Scientist: A phenylalanine in one loop of the target lies against both the second and third helices of our starting minibinder. The target is a histidine kinase from Mucilaginibacter, possibly just one domain of it.

The target sequence is: MQKGALQIKRMTNMINGFLNISRLESGKIHIDKQEFDLCELILEAIEETQLIFGSHEIHFDGCPLIRLNADRDKIESVISNFISNAIKYSPKAKDVYVMCKTEDQKVVVSVKDEGMGIEPGDLERIFDRYYRVESNHTRHISGFGIGLYLSSEIIERHGGKVWAESQSGIGSVFHFSLPLDTGDA

The starting binder is: SRMARLLRRFLREIAEIDDEFQVLFRADQLLDYIYYNAGEEISEEEAEELVDEVEEFVERRFR

The two are predicted to dock like this:
């Protein structure tokens, strides 16, 4: 355990160093759109995340049949990033809720946790490219540095938006929207 | 161990990815997994082998 824990820390330091050096310019994002069933994609992201993070239960009540024309792999990564963040910032509350609904010719996917929440000053900046939260939370929780920025870039390249709602001590809800520009759903 | 197998799977999968944004997402997921399961169910020998694999991955990507 003791020597293994030291080697685990070495691994995380090297990977973090890689992530910090390998940040990409936004102009290099390539979007490869295809048609897919959003509900099916959400279920796949939940299954993968559940295999990795066994201590939390991820709740999803389904959604209407929604077919999207988007970069399936990148949208899956956004969903997984939101779920992973919800788990990490909710160490005591073990329930995470995924919701999906349509509004005004767009779909909104939401991931809710009942964890520690995010301070108001940080909410507007957690999606920024170079934003670093130098609080104790960011140093001990690896996901806020780059995953949320990458998620916002992908969603914006699809014509959507990302945002979050949070109350310190109560929890957070992370959202993204995508336009529904097909009539097949 | 289960952790070691999943970490090796992630490293192998990342090595095969051409899309630079997917590489970053997967590396971030690897950090989440390591952090979430820190130290549990991994031997010192497995951890040392994984460190070597991570070093090799990082060196290849920094070329």

What evidence do we have?

Colleague: The structures and binding outcomes are all computed estimates, and none has been measured. Each candidate is compared with the current lead, initially the starting binder.

Scientist: Take D32A. The binder's D32, in helix 2, hydrogen-bonds to the target's S84 and forms a salt bridge with its K88. Is the mutation bad news for binding?

Colleague: Neither good nor bad, by prediction, so the lead stays. Alanine can make neither bond, which suggests they are dispensable, though its placement is uncertain.

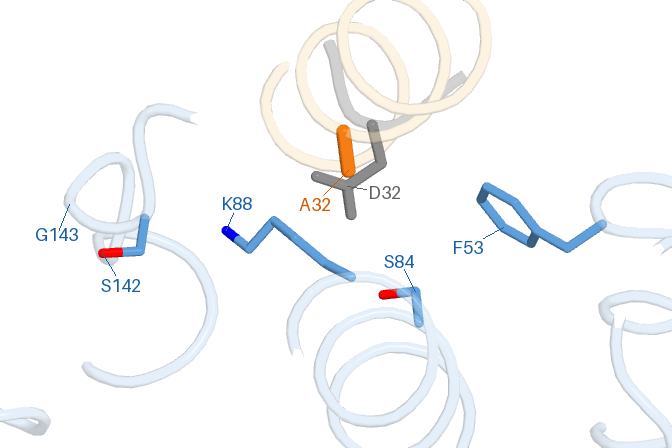
D32A near the target's S84 and K88, with the old side chain gray, the new one orange and target residues blue. Dashes in these pictures mark polar contacts in a single prediction; some don't hold up in repeat predictions, and the text doesn't count them.

Scientist: The binder's F62, in helix 3, rests on that loop phenylalanine, the target's F18, and on its I21. Does F62Y strengthen or weaken the complex?

Colleague: Neither, in the model, and it is not kept. Tyrosine retains both contacts and adds a hydrogen bond to the F18 backbone, with no evident benefit.

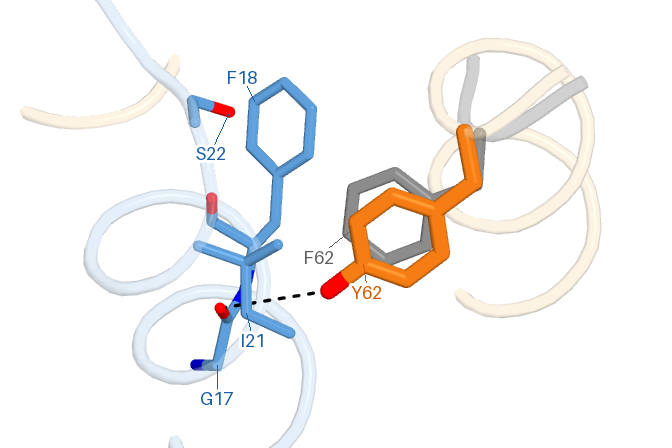
F62Y beside the target's F18 and I21.

Scientist: Does I34V weaken the interaction? The binder's I34, in helix 2, touches the target's T12.

Colleague: No, the predicted interaction is essentially unaffected, and the lead stands. Valine still reaches T12, so the extra carbon seems unnecessary.

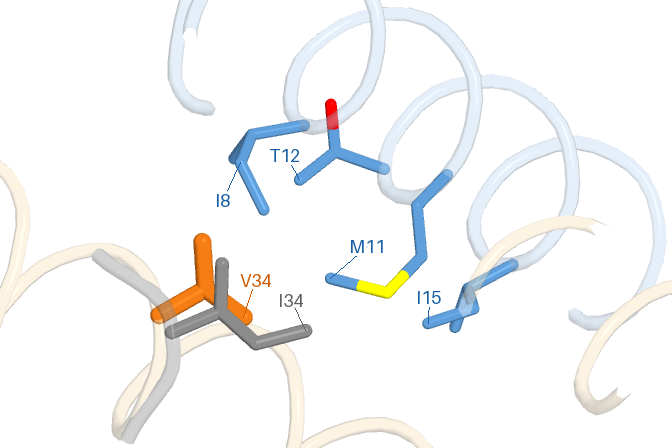
I34V beside the target's T12.

Scientist: The binder's F25, also in helix 2, nestles among the target's S77, N81, L150 and I154. Is F25V bad news?

Colleague: Yes, predicted binding worsens, so it is dropped. Valine has no reliable modelled position, but it is probably too short to fill the space the ring occupies.

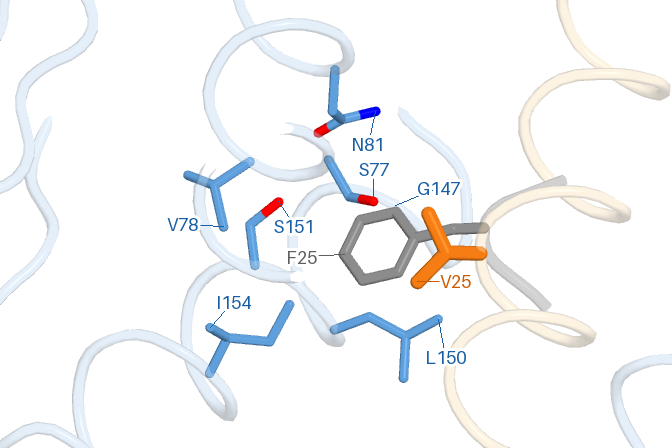
F25V among the target's S77, N81, L150 and I154.

Scientist: One turn earlier, the binder's F21 lies against the target's L24, I29 and L150. Does F21V strengthen or weaken the complex?

Colleague: It is predicted to strengthen it, and becomes the current lead. Valine keeps the target's L24 and I29 and trades L150 for K74 and I154, while the binder's F25 gains the target's G147. A smaller side chain may let the helix settle better.

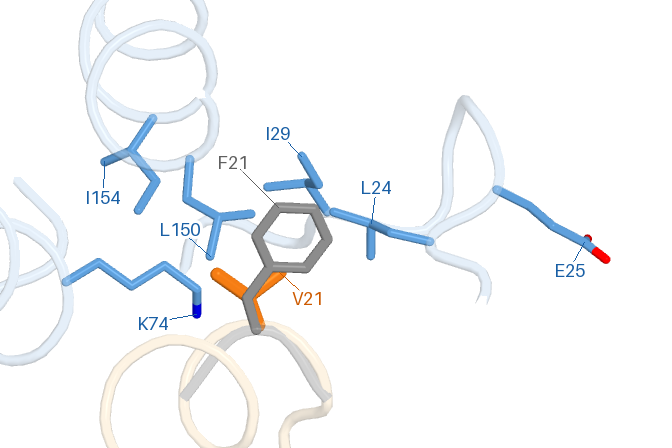
F21V among the target's L24, I29, K74, L150 and I154.

Scientist: The binder's E44, in helix 3, only grazes the target's K3. Does E44R weaken the interaction?

Colleague: No, the prediction hardly moves, and it is not kept. Arginine just brushes the target's Q2, K3, G4 and Q7, probably too loosely for the charge to matter.

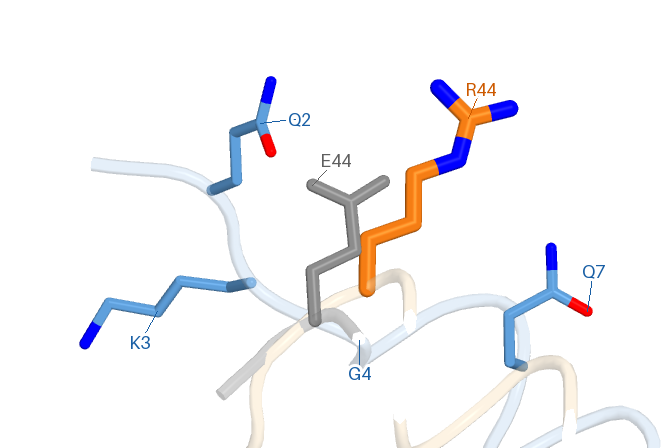
E44R near the target's Q2, K3, G4 and Q7.

Scientist: Is L50T bad news? The binder's L50, in helix 3, leans on the target's M11.

Colleague: Yes, modelled binding is weaker, so the lead stays. Threonine still touches M11, so the contacts alone don't explain it. Being polar and branched near the backbone, it may suit both methionine and the helix less well.

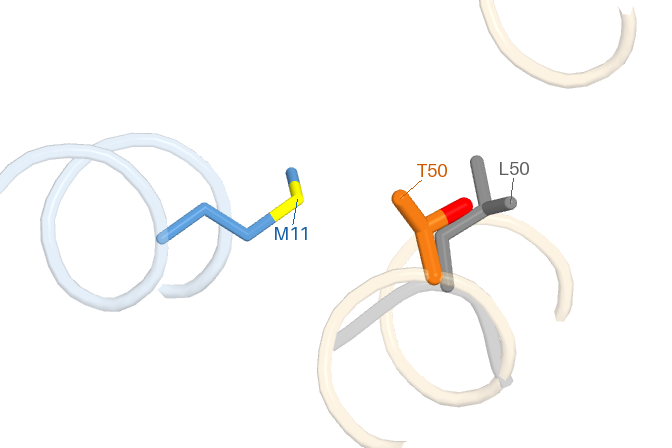
L50T beside the target's M11.

Scientist: In helix 2, the binder's E20 skims the target's L24, and its R26 forms a salt bridge with the target's E48. Do E20M and R26E together strengthen or weaken the complex?

Colleague: They weaken it in the model and are dropped. Neither new residue can be placed with confidence. Glutamate facing E48 could turn attraction into repulsion, but the two effects can't be separated.

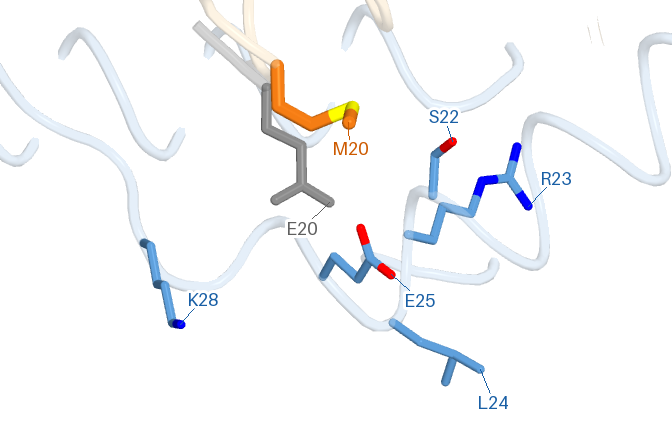
E20M near the target's R23, L24 and E25.

Scientist: Back to the binder's F62, on the target's F18 and I21. Does F62L weaken the interaction?

Colleague: No, it is predicted to be much the same, and the lead stands. Leucine loses I21 but keeps F18, so an aromatic ring appears optional here.

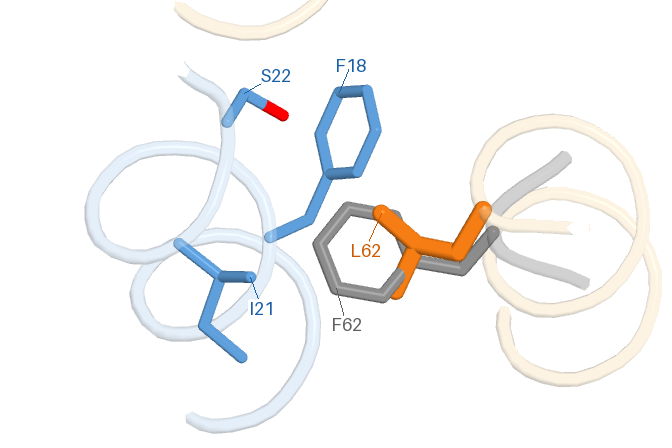
F62L beside the target's F18 and I21.

Scientist: The binder's E55, in helix 3, sits against the target's M14. Is E55R bad news?

Colleague: No, it's very good news: predicted binding improves greatly, making this the current lead. Arginine touches the target's M11 as well as M14, and the whole binder shifts. In helix 1, its M3 and L6 reach the target's I52 and its F10 reaches E48, while its V23 and A27 leave the target's F18. Those methionines may prefer a longer hydrocarbon stem to a carboxylate, though the shift makes the cause hard to pin down.

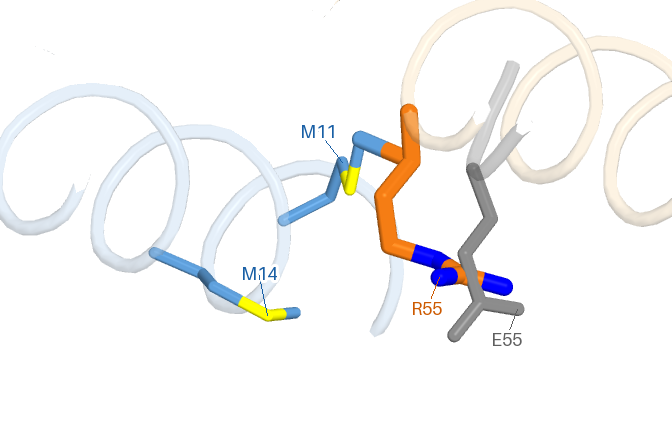
E55R beside the target's M11 and M14, with the old binder laid onto the new pose.

Scientist: In helix 2, the binder's D28 now touches the target's F144 and I146 and hydrogen-bonds to its G147 backbone. The binder's Y35 touches the target's I8 and I141 and bonds to its H140 backbone. Do D28W and Y35S strengthen or weaken the complex?

Colleague: Neither, by prediction, so they are not kept. Tryptophan meets the target's I15, G143, I146 and G147, while serine retains only I8. Added packing might offset the lost hydrogen bonds.

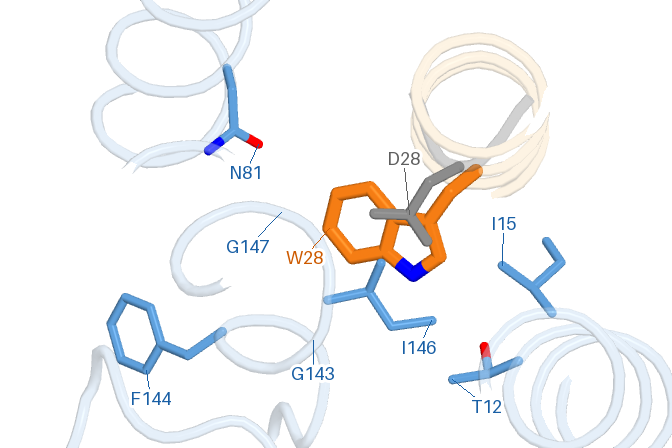
D28W among the target's I15, G143, I146 and G147.

Scientist: Does R26T alone weaken the interaction? The binder's R26 still pairs with the target's E48.

Colleague: Yes, it weakens the predicted interaction and is dropped. Threonine only grazes the target's S77. The salt bridge goes, as does a hydrogen bond from the binder's Y33 to E48. Both replacements of R26 fit a need for a long, positive side chain.

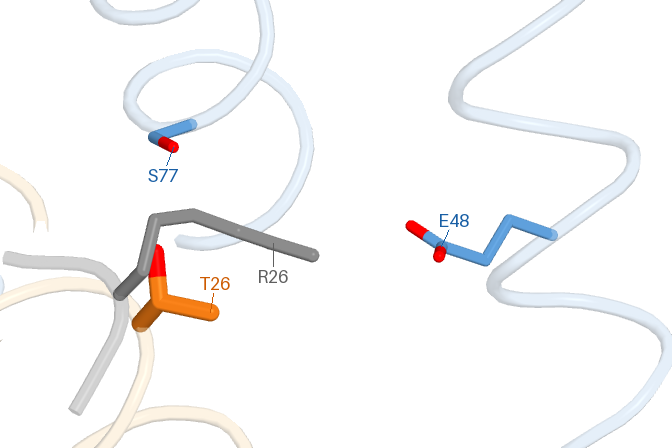
R26T near the target's E48 and S77.

Scientist: In helix 2, the binder's L24 touches the target's L19, and its D32 pairs with the target's K88. Are L24F and D32Y bad news?

Colleague: Neither good nor bad in the model, so the lead stays. Phenylalanine meets the target's own L24, and tyrosine lies against its F53, S84 and K88. Again the salt bridge seems expendable, although the mutations could mask each other.

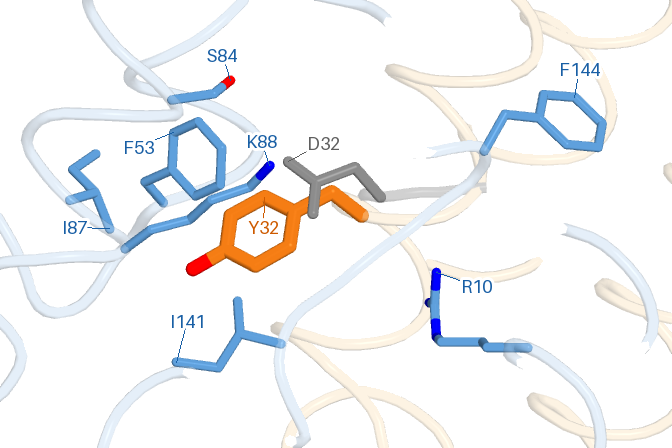
D32Y beside the target's F53, S84 and K88.

Scientist: The binder's L31, in helix 2, rests on the target's F144. Does L31Y strengthen or weaken the complex?

Colleague: It weakens it sharply in the prediction and is dropped. Tyrosine lies against the target's T12, I15, N16 and S142 instead. The binder shifts, and helix 1 loses the contacts with the target's I52 and E48 that came with E55R. The ring is probably too bulky for the lead's pose.

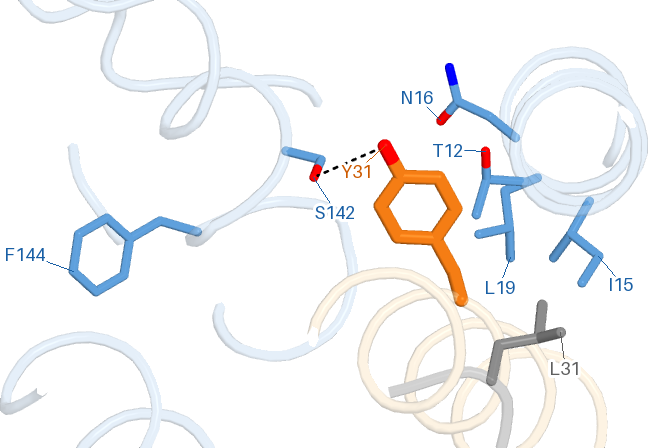
L31Y near the target's T12, I15, N16, S142 and F144.

Scientist: The binder's V21 touches the target's I29, and its R55 touches the target's M11 and M14. Do V21E and R55L weaken the interaction?

Colleague: No, the predicted interaction tightens, and this becomes the current lead. Glutamate touches the target's L24 and I29, and leucine its R10, M11 and F144. The binder's L24 also gains the target's F144 and I146. Hydrophobic packing around F144 may help, but neither mutation can be credited alone. Position 55 apparently needs no positive charge.

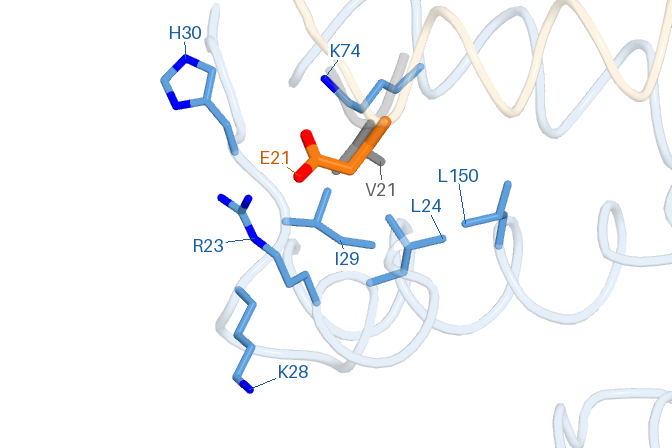
V21E near the target's L24, K28, I29 and K74.

Scientist: Which design comes out best overall?

Colleague: That last candidate, which differs from the start by F21E and E55L. It is predicted to bind far better, with a confidently modelled interface.

Its sequence is: SRMARLLRRFLREIAEIDDEEQVLFRADQLLDYIYYNAGEEISEEEAEELVDEVLEFVERRFR

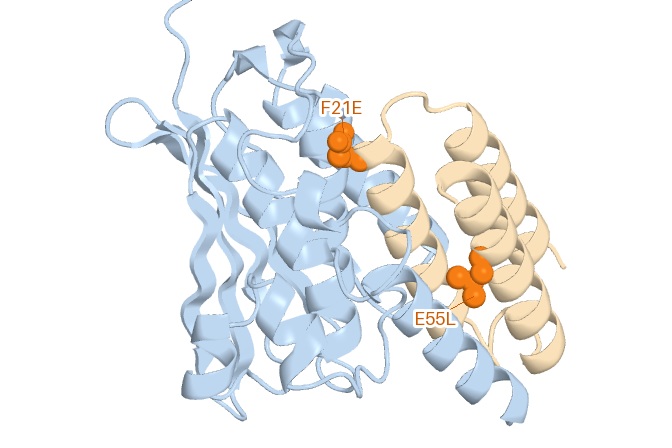
The final complex, with the target pale blue, the binder pale orange and the side chains that differ from the start as orange spheres.

Scientist: So what does this target want from a binder?

Colleague: In binder helix 2, the predictions favor a large hydrophobic ring at 25 against the target's L150 and I154, arginine at 26 facing its E48, and a compact leucine at 31 beside its F144. Position 21 does better with something smaller than phenylalanine. In helix 3, they favor leucine at 50 and a side chain at 55 that offers hydrocarbon to the target's M11, such as leucine or arginine. Binder positions 32, 34, 44 and 62 tolerate the changes tried. The predictions argue against shrinking 25, removing the positive charge at 26, putting tyrosine at 31 or threonine at 50, and leaving glutamate at 55.